# Mutations in a minibinder against a Bacillales GrpB family protein

Target, a GrpB family protein from Bacillales: MGIDEPINVVPYNEQWTVLFENEKSILSIIFKETALEIQHFGSTSVPGMLAKPIIDILIGVRTLELDSSTTVSLEQIGYEGFGEAGVKGRLYFRKRKEHAYNLAIVVWNGEQWVNNILIRNYLRENPDIAKQYSDRKLSSLNKGITTLLAYSDEKADYVHSLLERARQRDGK

Starting minibinder, 68 residues: MSRMKKKAEEIKKEHPEKYEEAMAEYRKENGEEAKYPYGEGYYEALYKMILEVDPDFFNENLQFFFTW

Predicted starting complex, target first:
């Protein structure tokens, strides 16, 4: 089975926070003490933002060596693992059942943890920028970009620019 | 042009055999004339090819891949 999938974006749904909290509770039981922190991230974590209806979950661990029992438990609740999926230092899992989730498992307080949290906080604190990003997502779909790989590739420059802007603001 | 498409053009010039392998896999799954729409298997073929030829590409260019 390939990694690409069809995508769509929808208006912000206040239930996304509830779905995240419910899944976090389950993931906390599975990961126990190996998860130092579990955070809602990605576009569904930014109120008012247009997003793929997929809950992005960031799990901070001390090392990227997951016990096989953890992997088996994730699979038992519907997650499929893709290893690093091309992004070294990040383990990627996806669940596409009643609701859709992505897991990104990274080293807690490592580069990828910090970058994702920084972008999230920046967008949360700047609704005008979150709206600009939402408008850009709609523009991409109107151009006929309808699969995950195409969508991720098309927006890469913009997401990196968000990170740069967030870093400048964080200098406070 | 997208970062993956730009990289694929570089690979086509520098490693034409790898590019042709990827396109052959794409055509095998989608037909000989599968140039449109590009979404059906095309990006998957590019993704796999790029991972093989330049495994650091995604960290350097697409670190937020599949999320956001």
């Amino acid at each position: 089975m390939g990694i690409d999938e069809p995508i769509n974006v929808v208006p912000y749904n206040e239930q996304w926070t509830v779905l995240f909290e419910n899944e976090k509770s389950i993931l906390s039981i599975i990961f126990k003490e190996t998860a130092l922190e579990i955070q809602h991230f990605g576009s569904t974590s930014v109120p008012g933002m247009l997003a793929k209806p997929i809950i992005d979950i960031l799990i901070g661990v001390r090392t990227l060596e997951l016990d096989s029992s953890t992997t088996v438990s994730l699979e038992q609740i519907g997650y499929e693992g893709f290893g690093e999926a091309g992004v070294k230092g990040r383990l990627y899992f996806r669940k596409r059942k009643e609701h859709a989730y992505n897991l990104a498992i990274v080293v807690w307080n490592g580069e990828q943890w910090v970058n994702n949290i920084l972008i999230r906080n920046y967008l949360r604190e700047n609704p005008d920028i979150a709206k600009q990003y939402s408008d850009r997502k709609l523009s991409s779909l109107n151009k006929g970009i309808t699969t995950l790989l195409a969508y991720s590739d098309e927006k890469a420059d913009y997401v990196h620019s968000l990170l740069e802007r967030a870093r400048q603001r964080d200098g406070k | 042009m997208s970062r993956m498409k730009k990289k694929a053009e570089e690979i086509k010039k520098e490693h034409p055999e790898k590019y042709e392998e990827a396109m052959a896999e794409y055509r095998k799954e989608n037909g000989e004339e599968a140039k449109y729409p590009y979404g059906e298997g095309y990006y998957e073929a590019l993704y796999k090819m790029i991972l093989e030829v330049d495994p650091d590409f995604f960290n350097e260019n697409l670190q937020f891949f599949f999320t956001w």

The binder's C-terminal loop lay in a site lined by the target's Phe41, Tyr92, Ile119, Leu148 and Leu149, with polar residues such as Arg90 and Asn116 among them. Its N-terminus met the target's acidic Asp153 and Asp157, its third helix rested against target Ile3 and Leu149, and its fourth helix followed the target loop from Gly86 to Lys88.

All structures and binding effects described here were computed, not measured. Each mutant was made from the best design so far, and the mutations named in the headings are in the binder.

## Tyrosine in place of Phe58

This mutant came out behind the starting design in the prediction. In the binder's fourth helix, either ring lay against target Gly86, and the added hydroxyl found no hydrogen-bonding partner on the target. It may have been costly to shield from water, though the contacts gave no clear explanation.

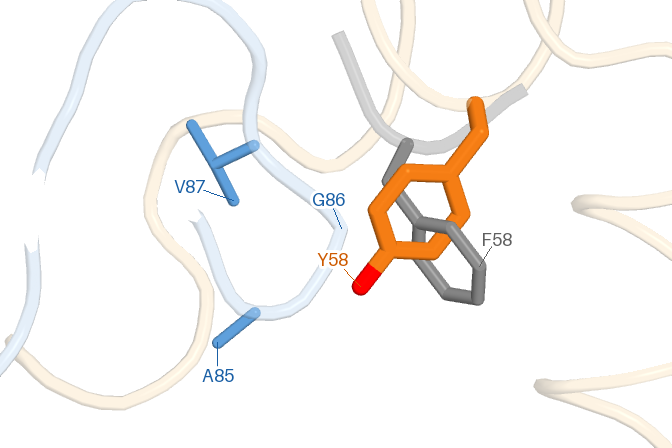
Tyrosine (new, orange) in place of Phe58 (old, gray), beside target Ala85, Gly86 and Val87 (blue). Dashes in these pictures mark polar contacts in a single prediction; a bond that most other predictions lack is treated as absent in the text.

## Arginine in place of Phe65

The arginine mutant was predicted to bind more weakly, so the starting design stayed. In the C-terminal loop, phenylalanine had packed against target Leu149 and Ser152. Arginine touched target Val87 instead and kept the backbone hydrogen bond to target Arg90. Bringing another positive charge near that residue was plausibly unfavorable.

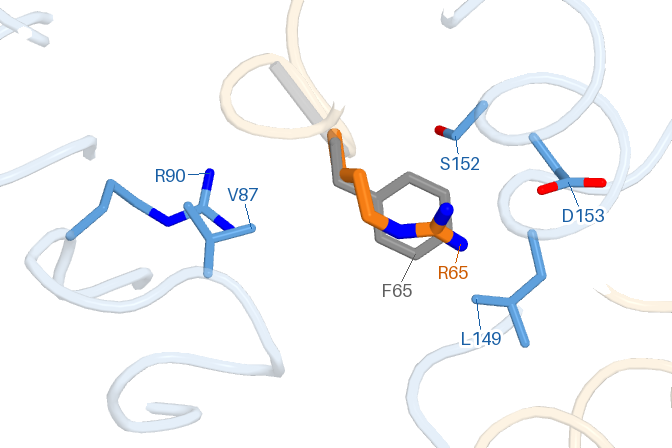
Arginine in place of Phe65, with target Val87, Arg90, Leu149 and Ser152.

## Leucine in place of Phe66

Leucine came out ahead in the prediction and was carried forward. It kept the ring's contacts with target Ile3, Tyr92 and Leu148 and the backbone hydrogen bonds to target Asn102 and Ser152, giving up only target Leu149. Binder Tyr47 and Phe65 gained contacts with target Ala85 and Val87, respectively. A smaller hydrophobic side chain may have suited this nonpolar patch while letting its neighbors settle closer.

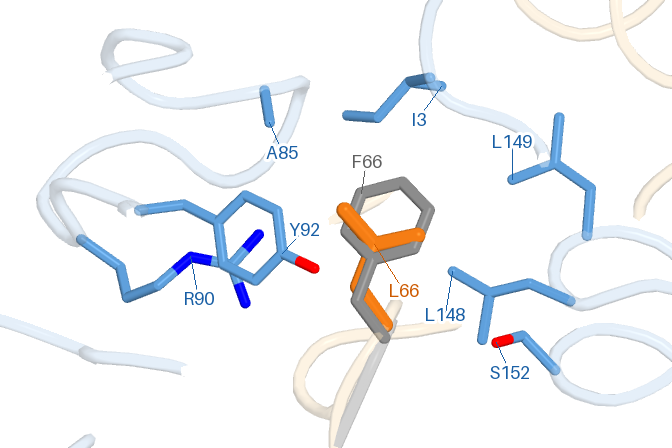
Leucine in place of Phe66, among target Ile3, Tyr92, Leu148 and Leu149.

## Methionine in place of Asn59

The prediction put this mutant far behind the best design so far. From the fourth helix, asparagine had touched target Val87 and Lys88 and hydrogen-bonded to the latter's backbone. The mutant could not be placed reliably on the target, so its contacts were unknown. A longer, nonpolar side chain probably fitted poorly beside exposed backbone.

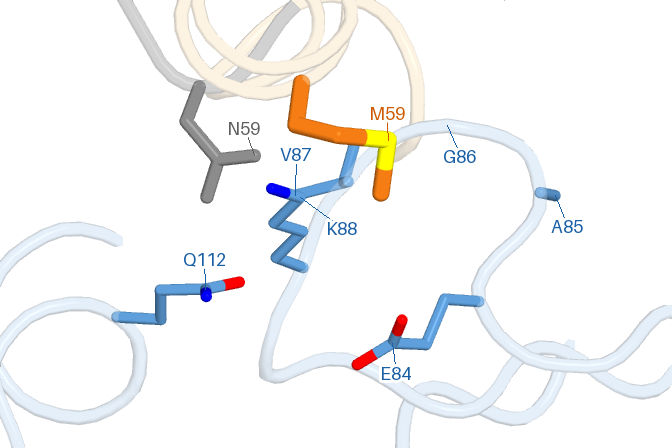
Methionine in place of Asn59, overlaid on the earlier design's pose near target Gly86, Val87 and Lys88.

## Aspartate in place of Glu60, tryptophan in place of Phe64, methionine in place of Thr67

Predicted binding was much weaker, and none of the three was kept. Tryptophan retained the hydrophobic contacts of binder Phe64 but lost target Asn115 and Asn116. Methionine reached target Tyr92 and Asn102, giving up threonine's contact with target Asp56 and its backbone hydrogen bond to target Lys155. Binder Glu60 had only grazed the target, and aspartate made no lasting contact. Binder Leu66 also lost its bond to target Asn102, suggesting a disturbed loop, but no single mutation could be blamed.

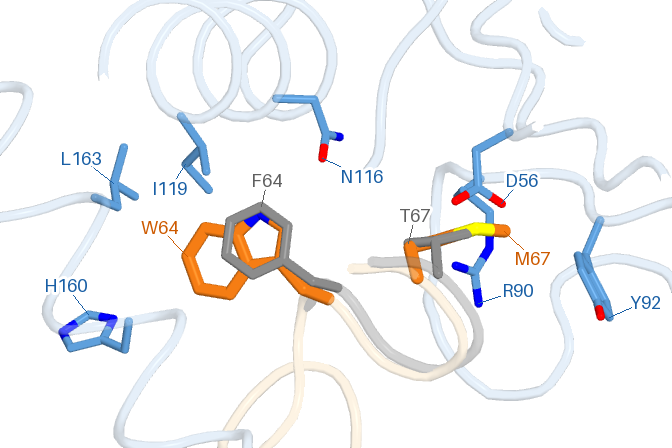
Tryptophan in place of Phe64 and methionine in place of Thr67, with target Tyr92, Asn116, Ile119 and His160.

## Threonine in place of Ser2, methionine in place of Leu62, phenylalanine in place of Thr67

This combination was predicted to bind more tightly and became the best design so far. Binder Thr67 had packed against target Phe41 and Asp56. Phenylalanine kept both and added target Arg90, Tyr92 and Asn102 through Ala104, although the backbone bond to target Lys155 disappeared. Methionine extended leucine's contact with target Ala156 to Ser152 and Asp153, and binder Thr2 added a hydrogen bond to target Asp153. Fuller packing probably helped, but the credit belonged to the set.

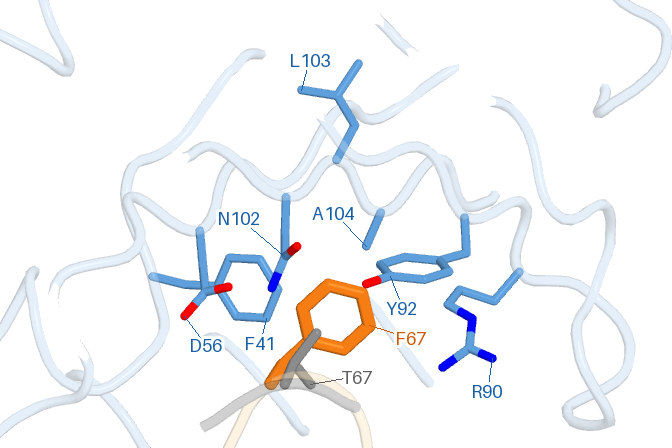
Phenylalanine in place of Thr67, surrounded by target Phe41, Asp56, Arg90, Tyr92 and Ala104.

## Glutamine in place of Tyr38, proline in place of Gln63, leucine in place of Phe67

The mutant came out about level in the prediction and was not adopted. Binder position 38 had no stable target contact with either residue, and proline exchanged glutamine's contact with target Gln112 for a brush against Val87. Leucine covered less of the target than phenylalanine, but held Phe41 and Tyr92 and restored the backbone bond to Lys155. An aromatic ring therefore seemed dispensable here, at least in this combination.

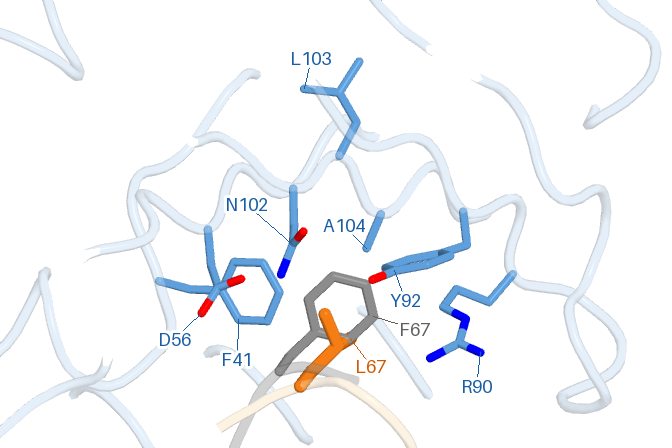
Leucine in place of Phe67, with target Phe41, Arg90, Tyr92 and Asn102.

## Histidine in place of Arg3, histidine in place of Leu66, tyrosine in place of Phe67

Together these fell far behind in the prediction. Binder His3 made a hydrogen bond to target Asp157 where arginine had made a salt bridge. Binder His66 and Tyr67 both hydrogen-bonded to target Arg90, but the histidine put a polar ring against target Ile3 and Tyr92, and the tyrosine lost phenylalanine's packing against target Tyr92 and Asn102. The new bonds may not have repaid the burial of polar groups and the missing charge pair, though these effects were not separated.

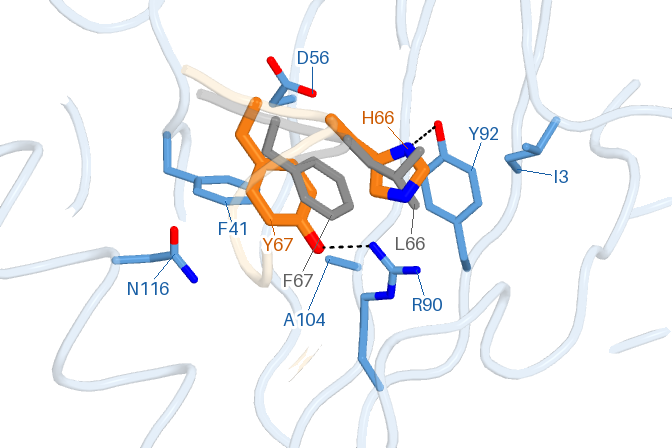
Tyrosine in place of Phe67 and histidine in place of Leu66, with target Ile3, Phe41, Arg90 and Tyr92.

## Arginine in place of Lys5, serine in place of Asn59, leucine in place of Phe65

Tighter binding was predicted, and all three mutations were carried forward. Serine recovered a hydrogen bond to the backbone of target Lys88, which asparagine had by then exchanged for one to target Gly86. Leucine kept target Val87, left Leu149, and moved its backbone bond from target Ser152 to Arg90. Binder position 5 only skimmed target Asp153, before and after.

Leucine's contacts resembled those of the earlier arginine at binder position 65, hinting that charge had been arginine's problem. Leucine's own contribution was not isolated, however.

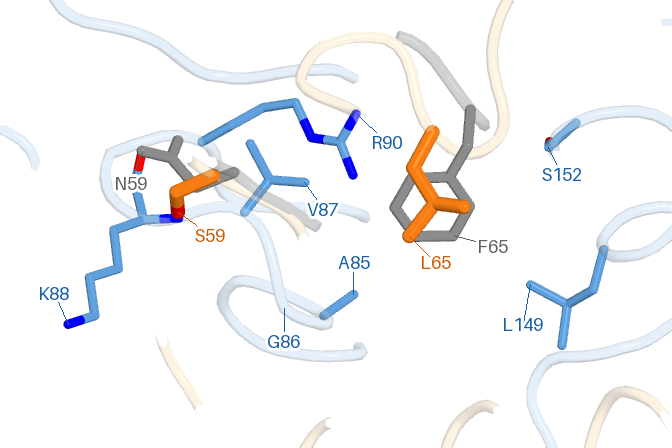
Leucine in place of Phe65 and serine in place of Asn59, near target Val87, Lys88, Arg90 and Leu149.

## Valine in place of Lys35, alanine in place of Tyr36, asparagine in place of Pro37

Predicted binding hardly moved, and the best design so far stood. These residues sat in the loop between the binder's second and third helices, where neither the old nor the new side chains held any contact with the target.

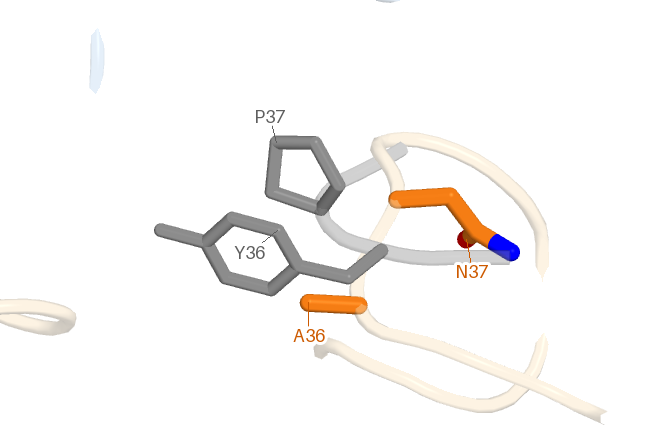
Asparagine in place of Pro37 and alanine in place of Tyr36, with no target residue near enough to draw.

## Valine in place of Lys35, asparagine in place of Pro37, proline in place of Gln63

This mutant roughly tied in the prediction and was set aside. Binder positions 35 and 37 again stayed clear of the target. Proline lost glutamine's hydrogen bond to target Asn115 and made only glancing contacts, while binder Phe64 slipped off target His160. Neither lost interaction appeared essential.

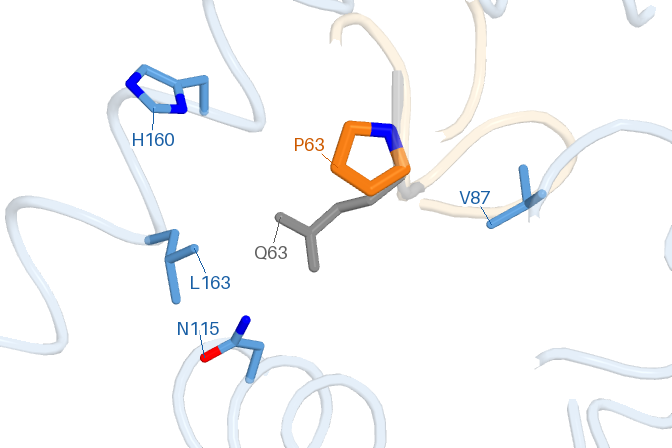
Proline in place of Gln63, with target Val87, Asn115, His160 and Leu163.

## Asparagine in place of Glu40, aspartate in place of Phe64, tyrosine in place of Leu66

With these mutations the binder was predicted to bind more weakly. Aspartate hydrogen-bonded to target Asn116 but lost phenylalanine's packing against target Ile119, Val159, His160 and Leu163. Tyrosine gave up leucine's contact with target Ile3 and reached Arg90 and Leu149, while binder position 40 lost a faint contact. Uncovering the hydrophobic patch beneath binder Phe64 was a likely cost, although the other mutations may have contributed.

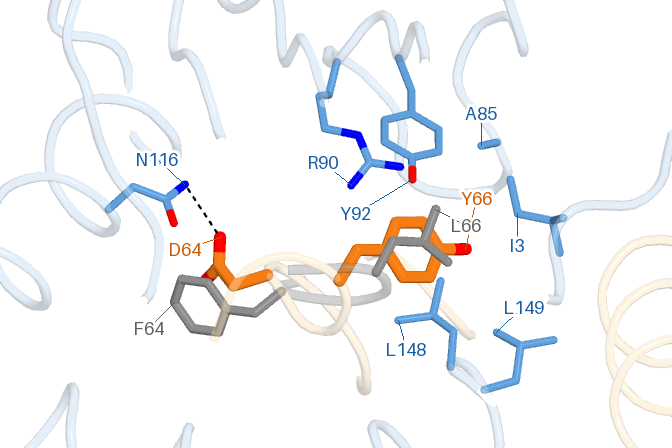
Tyrosine in place of Leu66 and aspartate in place of Phe64, with target Ile3, Arg90, Tyr92 and Asn116.

## Glutamate in place of Arg27, tyrosine in place of Asn30, valine in place of Lys35

The prediction was essentially unchanged, and the mutations were not kept. All three lay in the binder's second helix or the following loop and engaged no target residue before or after, which probably explained why even a charge reversal mattered little.

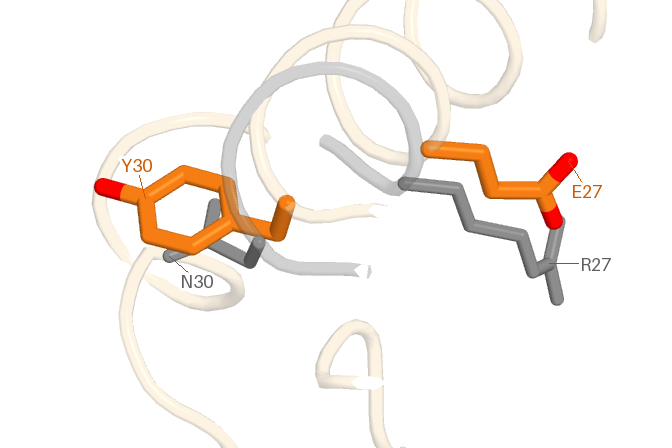
Glutamate in place of Arg27 and tyrosine in place of Asn30, too far from the target for its residues to appear.

## Alanine in place of Tyr36

On its own, this mutation came out about even with the best design so far in the prediction and was left out. Neither side chain made a stable target contact, so the ring in this binder loop apparently added little to the interface.

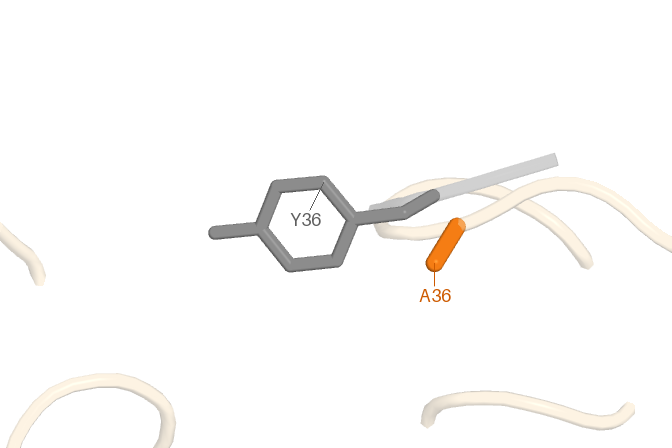
Alanine in place of Tyr36, with no target residue within drawing range.

## Histidine in place of Tyr43, leucine in place of Glu44, tryptophan in place of Pro55

Far weaker binding was predicted for this mutant. In the third helix, histidine preserved tyrosine's contacts with target Leu149, Ala150 and Asp153. Leucine removed a negative charge close to target Asp4 and touched target Met1 and Leu149, but could not make glutamate's hydrogen bonds to the backbone of target Ile3 and Asp4. Tryptophan packed against target Gly86 and Lys88, which proline had scarcely reached.

Binder Tyr47 also shifted from target Ile3 and Ala85 toward Asp153. Losing the hold on the target's N-terminus may have outweighed the gains, though no mutation was tested alone.

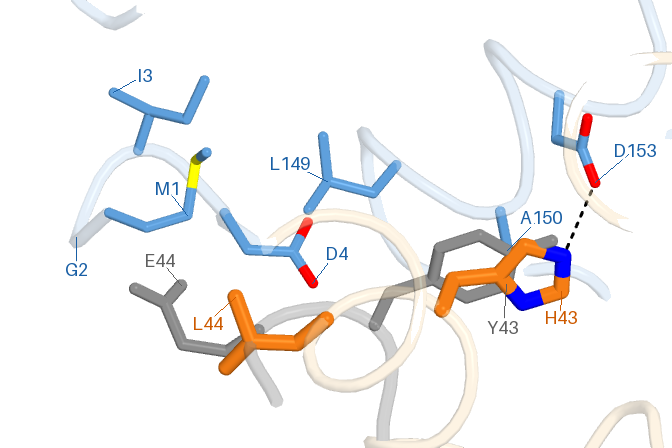
Histidine in place of Tyr43 and leucine in place of Glu44, with target Ile3, Asp4, Leu149 and Asp153.

## Aspartate in place of Glu17, lysine in place of Glu20, proline in place of Gln63

This mutant came out neither clearly ahead nor behind in the prediction and was not retained. Both second-helix positions remained off the interface. Proline again removed the hydrogen bond to target Asn115, and binder Arg3 and Phe64 lost touch with target His160, further suggesting that these contacts were secondary.

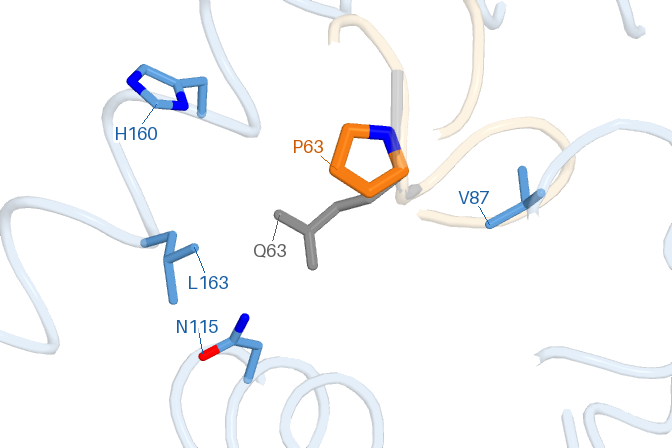
Proline in place of Gln63, near target Val87, Asn115 and His160.

## The final design and what the target wants

Best design overall: MTRMRKKAEEIKKEHPEKYEEAMAEYRKENGEEAKYPYGEGYYEALYKMILEVDPDFFSENMQFLLFW

This design came out far ahead of the start in the prediction, with a confidently modelled interface. It carried threonine in place of Ser2, arginine in place of Lys5, serine in place of Asn59, methionine in place of Leu62, leucine in place of both Phe65 and Phe66, and phenylalanine in place of Thr67.

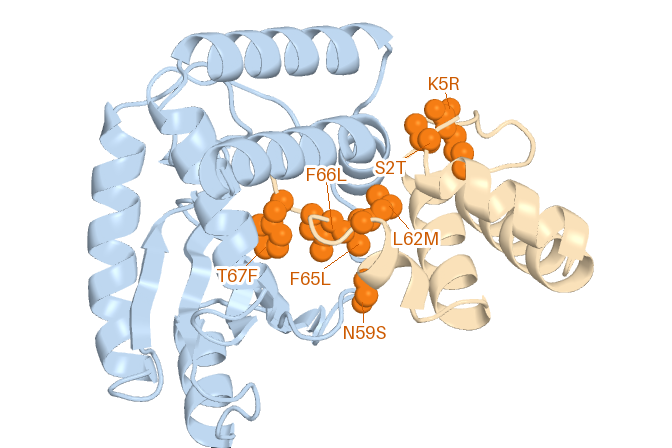
The final complex, with the target pale blue, the binder pale orange and the mutated side chains as orange spheres.

The predictions favored a hydrophobic C-terminal loop with side chains sized to each patch. Binder Phe64 covered target Ile119, Val159 and Leu163, while Leu66, the only gain shown by a single mutation, fitted against target Ile3 and Tyr92. Binder Met62, Leu65 and Phe67 arrived in favorable combinations, and leucine also appeared acceptable at position 67. Binder Trp68 packed against target Phe41, Ile119 and Leu123 but was never varied.

Around that loop, the favored designs kept polar anchors: binder Thr2 and Arg3 against target Asp153 and Asp157, binder Glu44 on the target's N-terminal backbone, and a short polar residue at binder position 59 beside target Lys88. Binder Tyr43 and Tyr47 added aromatic packing on target Leu149.

The predictions disfavored tyrosine at binder position 58, methionine at 59 and arginine at 65. Combinations with tryptophan or aspartate at 64, polar rings at 66 or 67, or the loss of Arg3 or Glu44 also fell behind, even where new hydrogen bonds formed. Mutations in the binder's second helix and the loop after it made little predicted difference.